Pairing a minibinder with a strand of an elasmobranch THD protein

An exposed beta strand offers a binder a row of backbone hydrogen bonds, but almost any strand can offer those, so recognition also depends on fitting the greasy, polar and charged side chains along it. That was the problem at this site on a THD domain-containing protein from Elasmobranchii, the sharks and rays, approached here with a 65-residue minibinder. All structures and outcomes were computed rather than measured, with each effect judged by comparing modelled interfaces.

The target sequence, possibly one domain of the protein: MKYNAAGYLVIPTNGIYFIYAQVTFKCLQDCSKLVQQFFVSIFKKNNHYQDPEVLLKSYVRPQAKGDDFLKISTYQGGAFKLYADDHMYVEVPKNSRISVHEQETYFGAFLLEPSASD

The starting binder: MVEIELEDEGELLDLFDELIEEVLETGDPKVYRITLGGDNFLAIVFRDPDDPDVFRFILIRTEPN

Predicted starting complex, target first:
């Protein structure tokens, strides 16, 4: 798998891939306002003439609230038939505070089954 | 399995709120087939097993036959 400068995962060969991401959100204060908007989407973009397609989306909604501190993760993954040069990326809400520790926030893929394409 | 047709994300989030109430009432995860703007998804709503104050809603894109 290769990452480009814009944070895409670029699919190298046709096949069935397991695509996964975990995003860990952090909120230090005023958390009730932000938790209404916690989501993570994984998109596929395959050419300049089509809109990106969402493959996975997760919402998380904490019910209780203290407003002083919240650390909560979303994990999503699935198996998808993908094609060479498909570009995969992750979207989160604007202005999200995210832990960038690799153990807490990550995005990746691995090949499950090669395609018998020419 | 129940199929639910949705036009936009606003309707999706309204569905999430409704399904949270169902999960609270029954204690069971809920799984639906949905369409959102013509795209097909498997939708799963459940209460976090490690944090009972957290609910999660997961959409997984599926392909029609």
């Amino acid at each position: 798998m290769k990452y480009n400068a814009a944070g895409y995962l670029v699919i190298p060969t046709n096949g069935i891939y397991f695509i996964y991401a975990q995003v860990t959100f952090k909120c230090l204060q005023d958390c009730s306002k932000l938790v209404q908007q916690f989501f993570v989407s994984i998109f596929k973009k395959n050419n300049h003439y089509q809109d990106p397609e969402v493959l996975l989306k997760s919402y998380v909604r904490p019910q209780a609230k203290g407003d002083d501190f919240l650390k909560i993760s979303t994990y999503q993954g699935g198996a998808f038939k993908l094609y060479a040069d498909d570009h995969m990326y992750v979207e989160v809400p604007k202005n999200s505070r995210i832990s960038v520790h690799e153990q807490e926030t990550y995005f990746g893929a691995f090949l499950l089954e090669p395609s018998a394409s020419d | 399995m129940v199929e639910i047709e949705l036009e936009d994300e606003g309707e999706l989030l309204d569905l999430f709120d409704e399904l949270i109430e169902e999960v609270l009432e029954t204690g069971d995860p809920k799984v639906y087939r949905i369409t959102l703007g013509g795209d097909n998804f498997l939708a799963i709503v459940f209460r976090d097993p490690d944090d009972p104050d957290v609910f999660r809603f997961i959409l997984i894109r599926t392909e029609p036959n």

In the starting model, binder strand 4 paired with the target backbone at Leu55, Lys57, Tyr59 and Arg61. Binder helix 1 gathered Leu12, Leu13 and Phe16 around target Tyr59, flanked by salt bridges from binder Glu9 to target Lys57 and from binder Asp17 to target Arg61. Mutations were made in the binder, and each variant was compared with the incumbent, the best design up to that point.

D17Y+V54Y was predicted to impair binding severely. Binder Asp17 in helix 1 had paired with target Arg61, while binder Val54 in strand 4 had rested against target Pro62 and Ile72. The variant could not be placed reliably on the target. Losing a charge pair and crowding a small hydrophobic contact were both plausible causes, and the double mutation did not separate them.

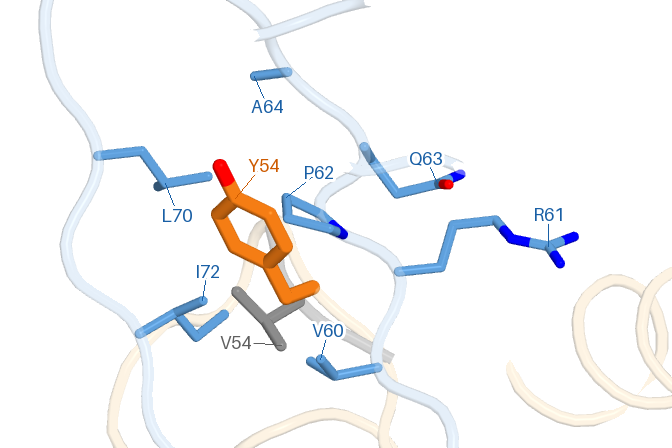
V54Y laid onto the earlier design's pose near target Val60, Pro62 and Ile72, with the old side chain gray, the new one orange and target residues blue. Throughout, dashed lines are the polar contacts of just the one model drawn; the text follows the consensus of the predictions, so the two can differ.

D53V came out behind in the prediction. This binder loop position kept its backbone hydrogen bond to target Gln63, but valine could not replace the aspartate's salt bridge to target Lys65. Binder Ile60 also lost contact with target Phe80. The missing charge pair was the most direct explanation, and the starting design remained the incumbent.

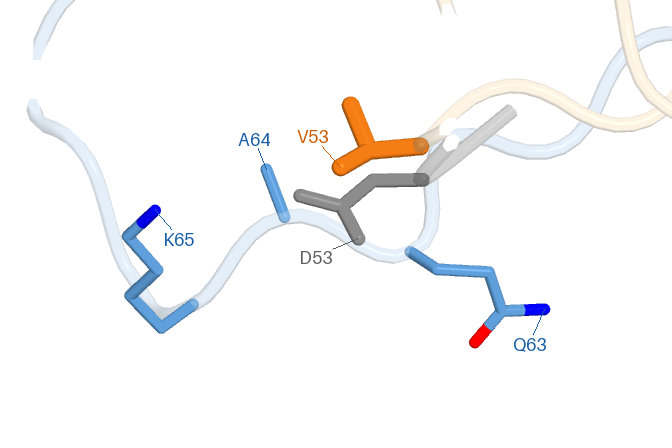
D53V beside target Gln63, Ala64 and Lys65.

L12I left predicted binding about the same and was not kept. Isoleucine in binder helix 1 lay against target Tyr59 as leucine had, suggesting that either aliphatic shape could serve. The contact between binder Ile60 and target Phe80 disappeared here too, so its loss alone probably did not explain the D53V result.

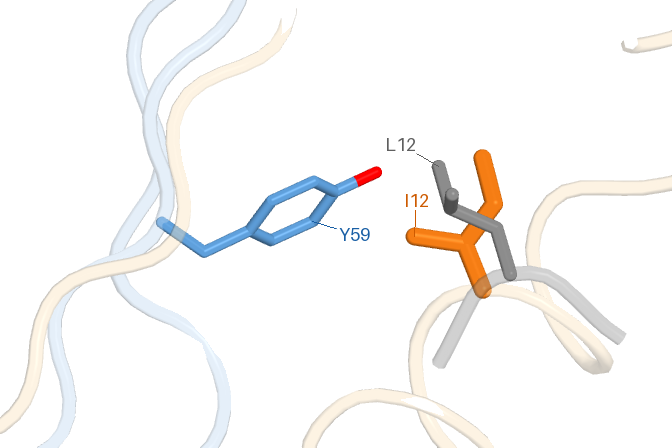
L12I next to target Tyr59.

R56Q was predicted to boost binding and became the incumbent. Like the arginine it replaced in binder strand 4, glutamine touched target Val60 and hydrogen bonded to the backbone of target Ser73, but it also met target Tyr75. Binder Ile58 gained contact with target Gln76, while binder Val54 lost target Pro62. A shorter, neutral side chain may have fitted more easily between the strands while keeping the polar bond.

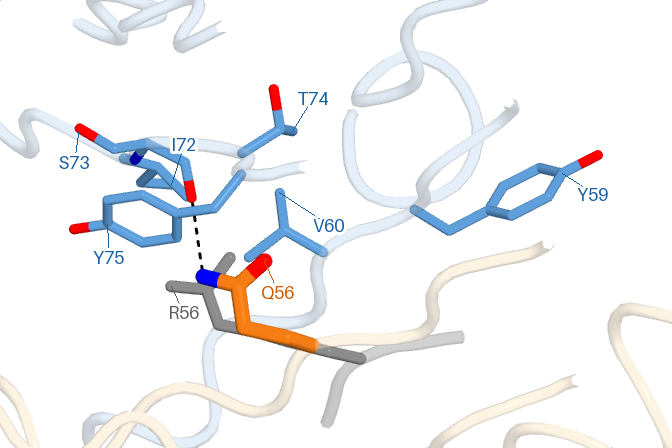
R56Q among target Val60, Ser73 and Tyr75.

E9Y+D53K was expected to be a much weaker binder, and the model found no dependable arrangement for the complex. Glu9 in binder helix 1 had formed a salt bridge with target Lys57 and both touched and hydrogen bonded to target Tyr59. Binder Asp53 by then held only its backbone bond to target Gln63. Removing two acids and adding a lysine near a basic stretch of the target probably hurt, though neither mutation could be blamed alone.

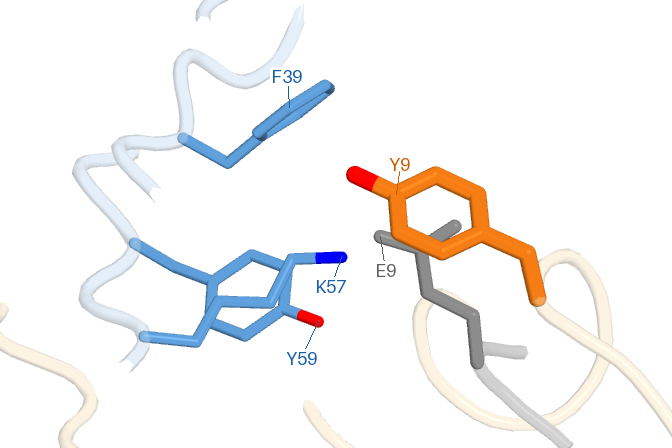
E9Y with target Phe39, Lys57 and Tyr59.

F55A+R61I fell far behind in the prediction. Both positions belonged to binder strand 4 and took part in the backbone pairing. The Phe55 ring had also leaned on target Gln63, while binder Arg61 had formed a salt bridge with target Glu53, bonded to the backbone of target Val54 and touched target Leu55. No trustworthy complex emerged, perhaps because the strand had lost side-chain support at both ends.

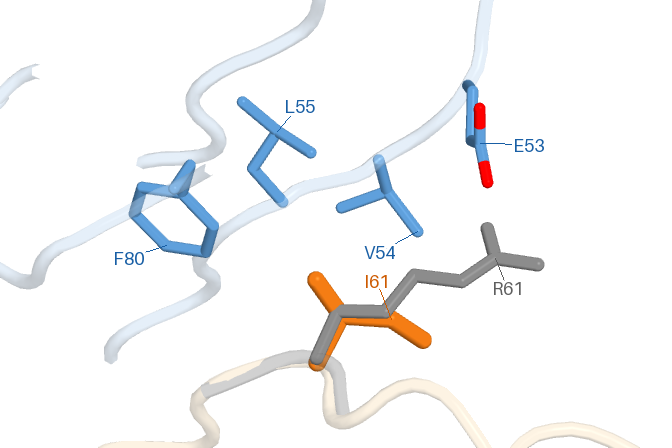
R61I near target Glu53, Val54, Leu55 and Phe80.

F57Y was predicted to diminish binding sharply. Phe57, in the middle of binder strand 4, had paired with the backbone of target Tyr59 and pressed against its side chain. One added hydroxyl left the binder's placement uncertain, so there were no new contacts to interpret. The group may have lacked room or a hydrogen-bonding partner in this hydrophobic cluster.

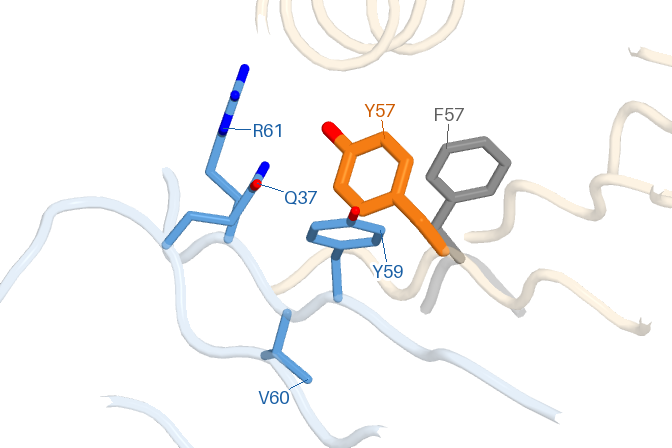
F57Y near target Gln37, Tyr59, Val60 and Arg61.

D48K+I58T came out ahead in the prediction, and both mutations were carried forward. In a binder loop, Asp48 had only grazed target Tyr75, whereas Lys48 hydrogen bonded to the backbone of target Ser73. In strand 4, Thr58 exchanged the isoleucine's contact with target Gln76 for a hydrogen bond to target Ser58. Binder Gln56 turned to Ser58 as well, giving up its bond to Ser73 and its packing against Tyr75. Binder Val54 gained target Val60 and Pro62, although binder Leu59 lost its packing against target Lys57. The pair seemed to have reorganized a polar network, but this comparison could not divide the credit.

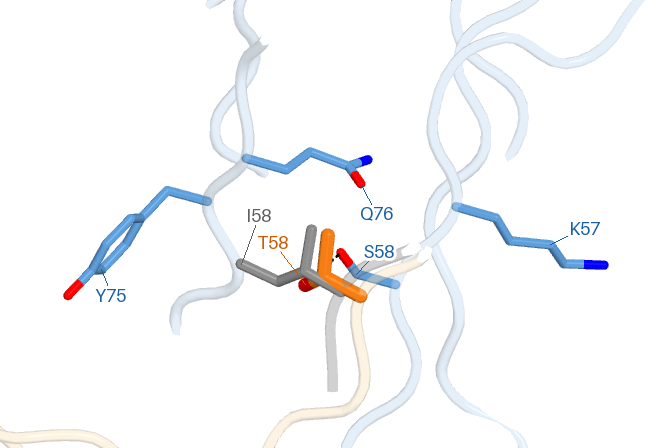
I58T beside target Lys57, Ser58, Tyr75 and Gln76.

D51N made no appreciable difference in the prediction. The aspartate in this binder loop had brushed target Lys71, and asparagine brushed Lys71 and Ile72, while binder Val54 lost target Pro62. Such marginal contacts apparently gave the charge little to do, and the incumbent stayed.

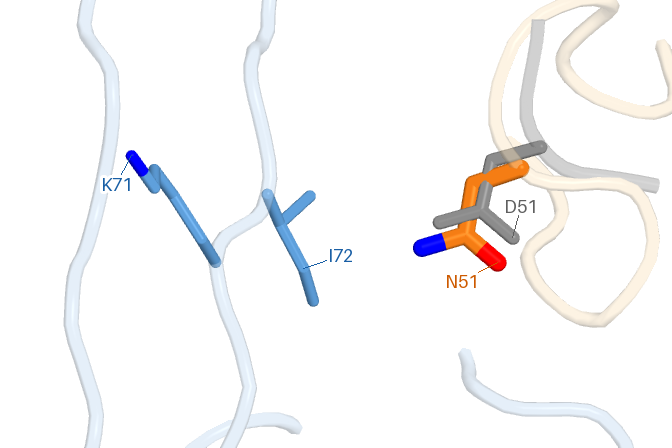
D51N near target Lys71 and Ile72.

With D28R, predicted binding was again essentially unchanged, and the mutation was set aside. Neither side chain at this binder loop position made a persistent contact with the target, which probably explained why even a charge reversal went unnoticed.

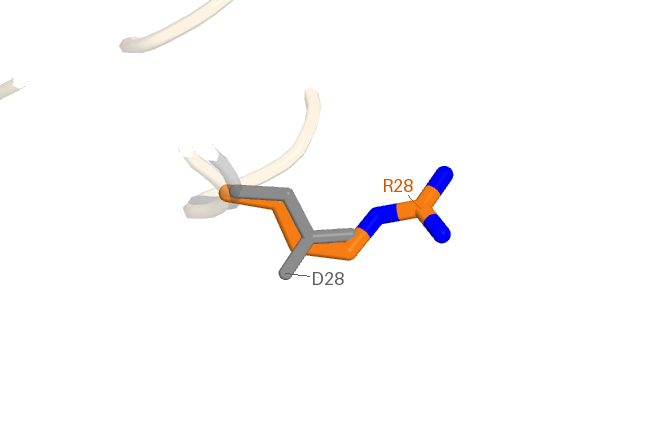
D28R, with no target residue close enough to be drawn.

L12F was expected to be a weaker binder than the incumbent. Phenylalanine still met target Tyr59 from helix 1, but binder Phe16 lost target Val60, and binder Arg61 lost its packing against target Glu53 and its bond to the backbone of target Val54. Since isoleucine had been tolerated here, the larger ring may have nudged the binder out of its close fit.

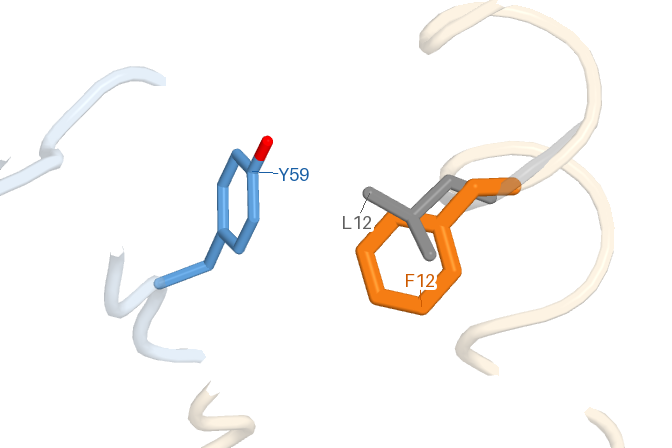
L12F against target Tyr59.

F57L was predicted to improve binding and became the new incumbent. Leucine in binder strand 4 preserved both the backbone pairing and the side-chain contact with target Tyr59, so the contacts did not explain the gain. Taken with F57Y, the result suggested a confined, nonpolar space better suited to a compact aliphatic side chain than to a ring.

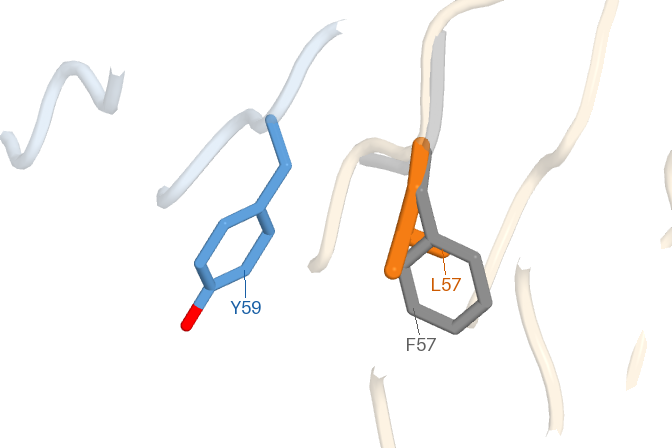
F57L beside target Tyr59.

For F41I+Q56W, the prediction was a steep loss of binding. Phe41 in binder strand 3 had made only slight contact with target Val54, whereas binder Gln56 had hydrogen bonded to target Ser58 and the backbone of target Tyr75. The variant had no convincing bound structure. Tryptophan may have been too bulky for that polar network, but replacing Phe41 could also have disturbed the binder's own packing.

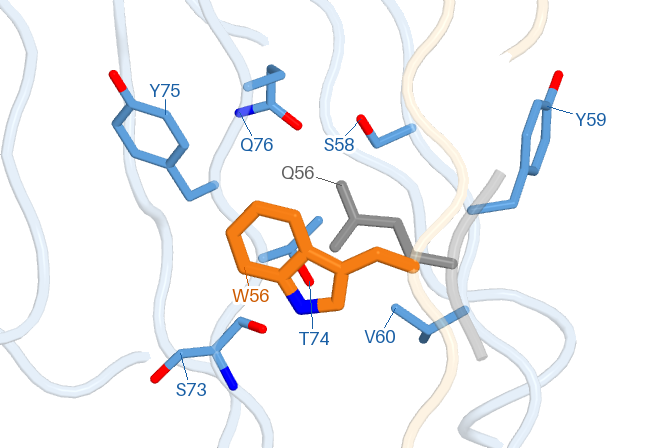
Q56W laid onto the earlier design's pose near target Ser58, Val60, Ser73 and Tyr75.

D50N+L57F came out behind the incumbent in the prediction. Asp50 in a binder loop had skimmed target Ser73, and asparagine made no lasting contact. The restored binder Phe57 engaged target Tyr59 just as leucine had. The setback agreed with the earlier preference for leucine, although D50N might have contributed.

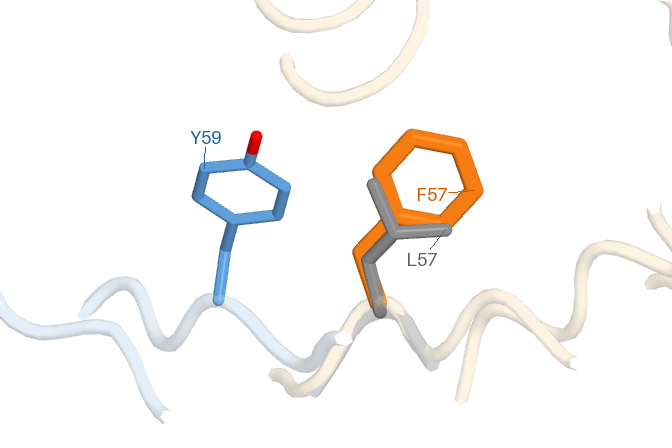
L57F next to target Tyr59.

F16W+D50L was predicted to impair binding heavily. Phe16 in binder helix 1 had spanned target Tyr59, Val60 and Arg61, but tryptophan retained only Arg61, and binder Val54 lost target Val60. Binder Leu50 gave up the aspartate's faint contact with target Ser73. A poor fit for the larger ring was the likelier cause, though the loop mutation was not tested alone.

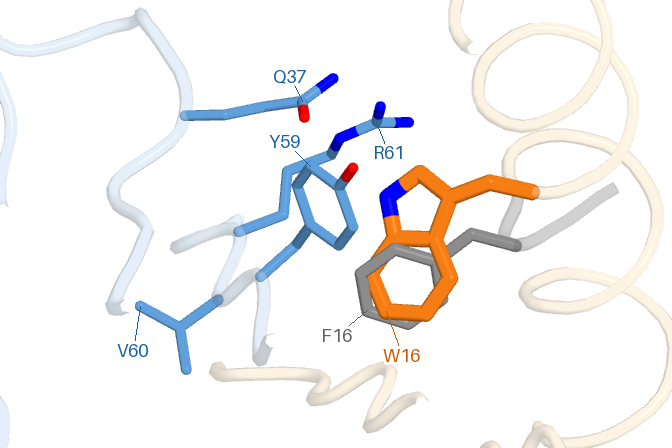
F16W among target Gln37, Tyr59, Val60 and Arg61.

The reversion K48D was predicted to diminish binding. The binder loop lost its hydrogen bond to the backbone of target Ser73, and aspartate made only glancing contact with target Ile72, Ser73 and Tyr75. Binder Gln56 swung back from target Ser58 to Ser73, and binder Val54 lost target Val60. This isolated a benefit from Lys48, which could donate a hydrogen bond to a backbone carbonyl and may thereby have freed Gln56 to engage Ser58.

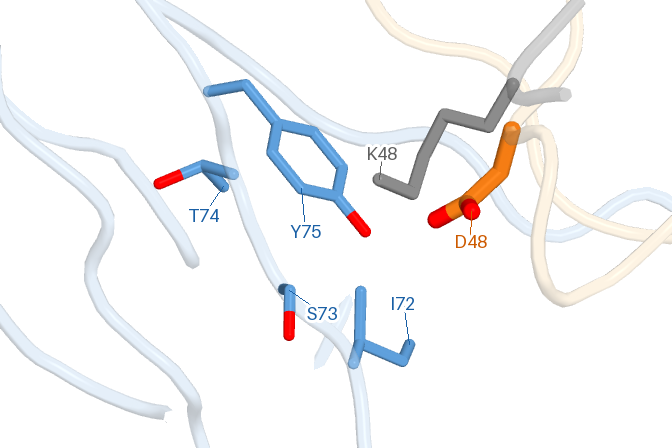
K48D near target Ile72, Ser73, Thr74 and Tyr75.

L12Y+F16M was expected to be a far weaker binder. Both helix 1 positions had touched target Tyr59, with binder Phe16 also covering target Val60 and Arg61, and the variant could not be positioned with any certainty. A ring at position 12 had already fared poorly, and flexible methionine may have been a poor substitute for the flat face of Phe16, but their effects remained entangled.

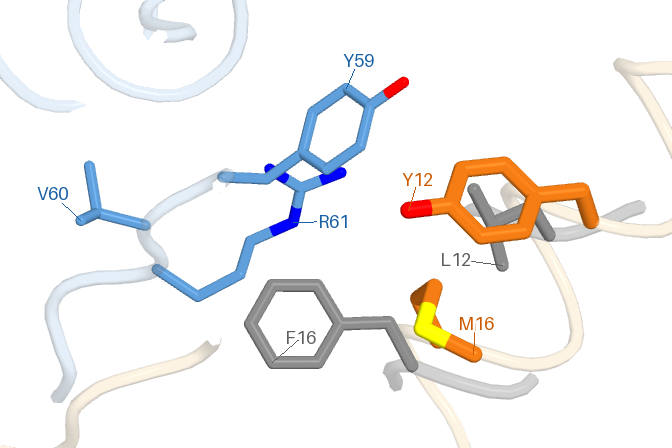
L12Y+F16M laid onto the earlier design's pose near target Tyr59, Val60 and Arg61.

The best design overall carried D48K+R56Q+F57L+I58T. It came out far ahead of the starting binder in the prediction, with a confidently modelled interface.

Its sequence: MVEIELEDEGELLDLFDELIEEVLETGDPKVYRITLGGDNFLAIVFRKPDDPDVFQLTLIRTEPN

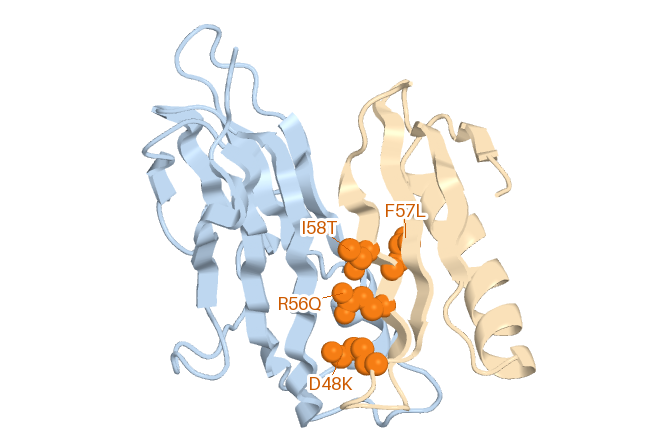
The final complex, with the target pale blue, the binder pale orange and side chains that differ from the start shown as orange spheres.

The predictions favored a binder whose strand 4 paired with the target from Leu55 to Arg61 and whose hydrophobic side chains fitted closely around target Tyr59. That meant leucine or isoleucine at binder position 12 and leucine at 57, with Leu13 and Phe16 retained. Toward target Ser58, Ser73 and Tyr75, they favored hydrogen-bonding side chains, namely binder Lys48, Gln56 and Thr58, although threonine was never tested alone.

The favored design also kept binder Val54 against target Val60, Pro62 and Ile72, Phe55 against target Gln63, and Ile60 against target Leu56 and Phe80. Its salt bridges joined binder Glu9, Asp17 and Arg61 to target Lys57, Arg61 and Glu53, respectively, though these binder residues were changed only in double mutants. An acidic loop faced target Lys65, with aspartate preferred to valine at binder position 53, while positions 28 and 51 tolerated the changes tried. The clearest things to avoid were aromatic rings at binder positions 12 and 57, above all Tyr57. With less certainty, the predictions also argued against tryptophan at 16 or 56 and against removing the flanking charge pairs.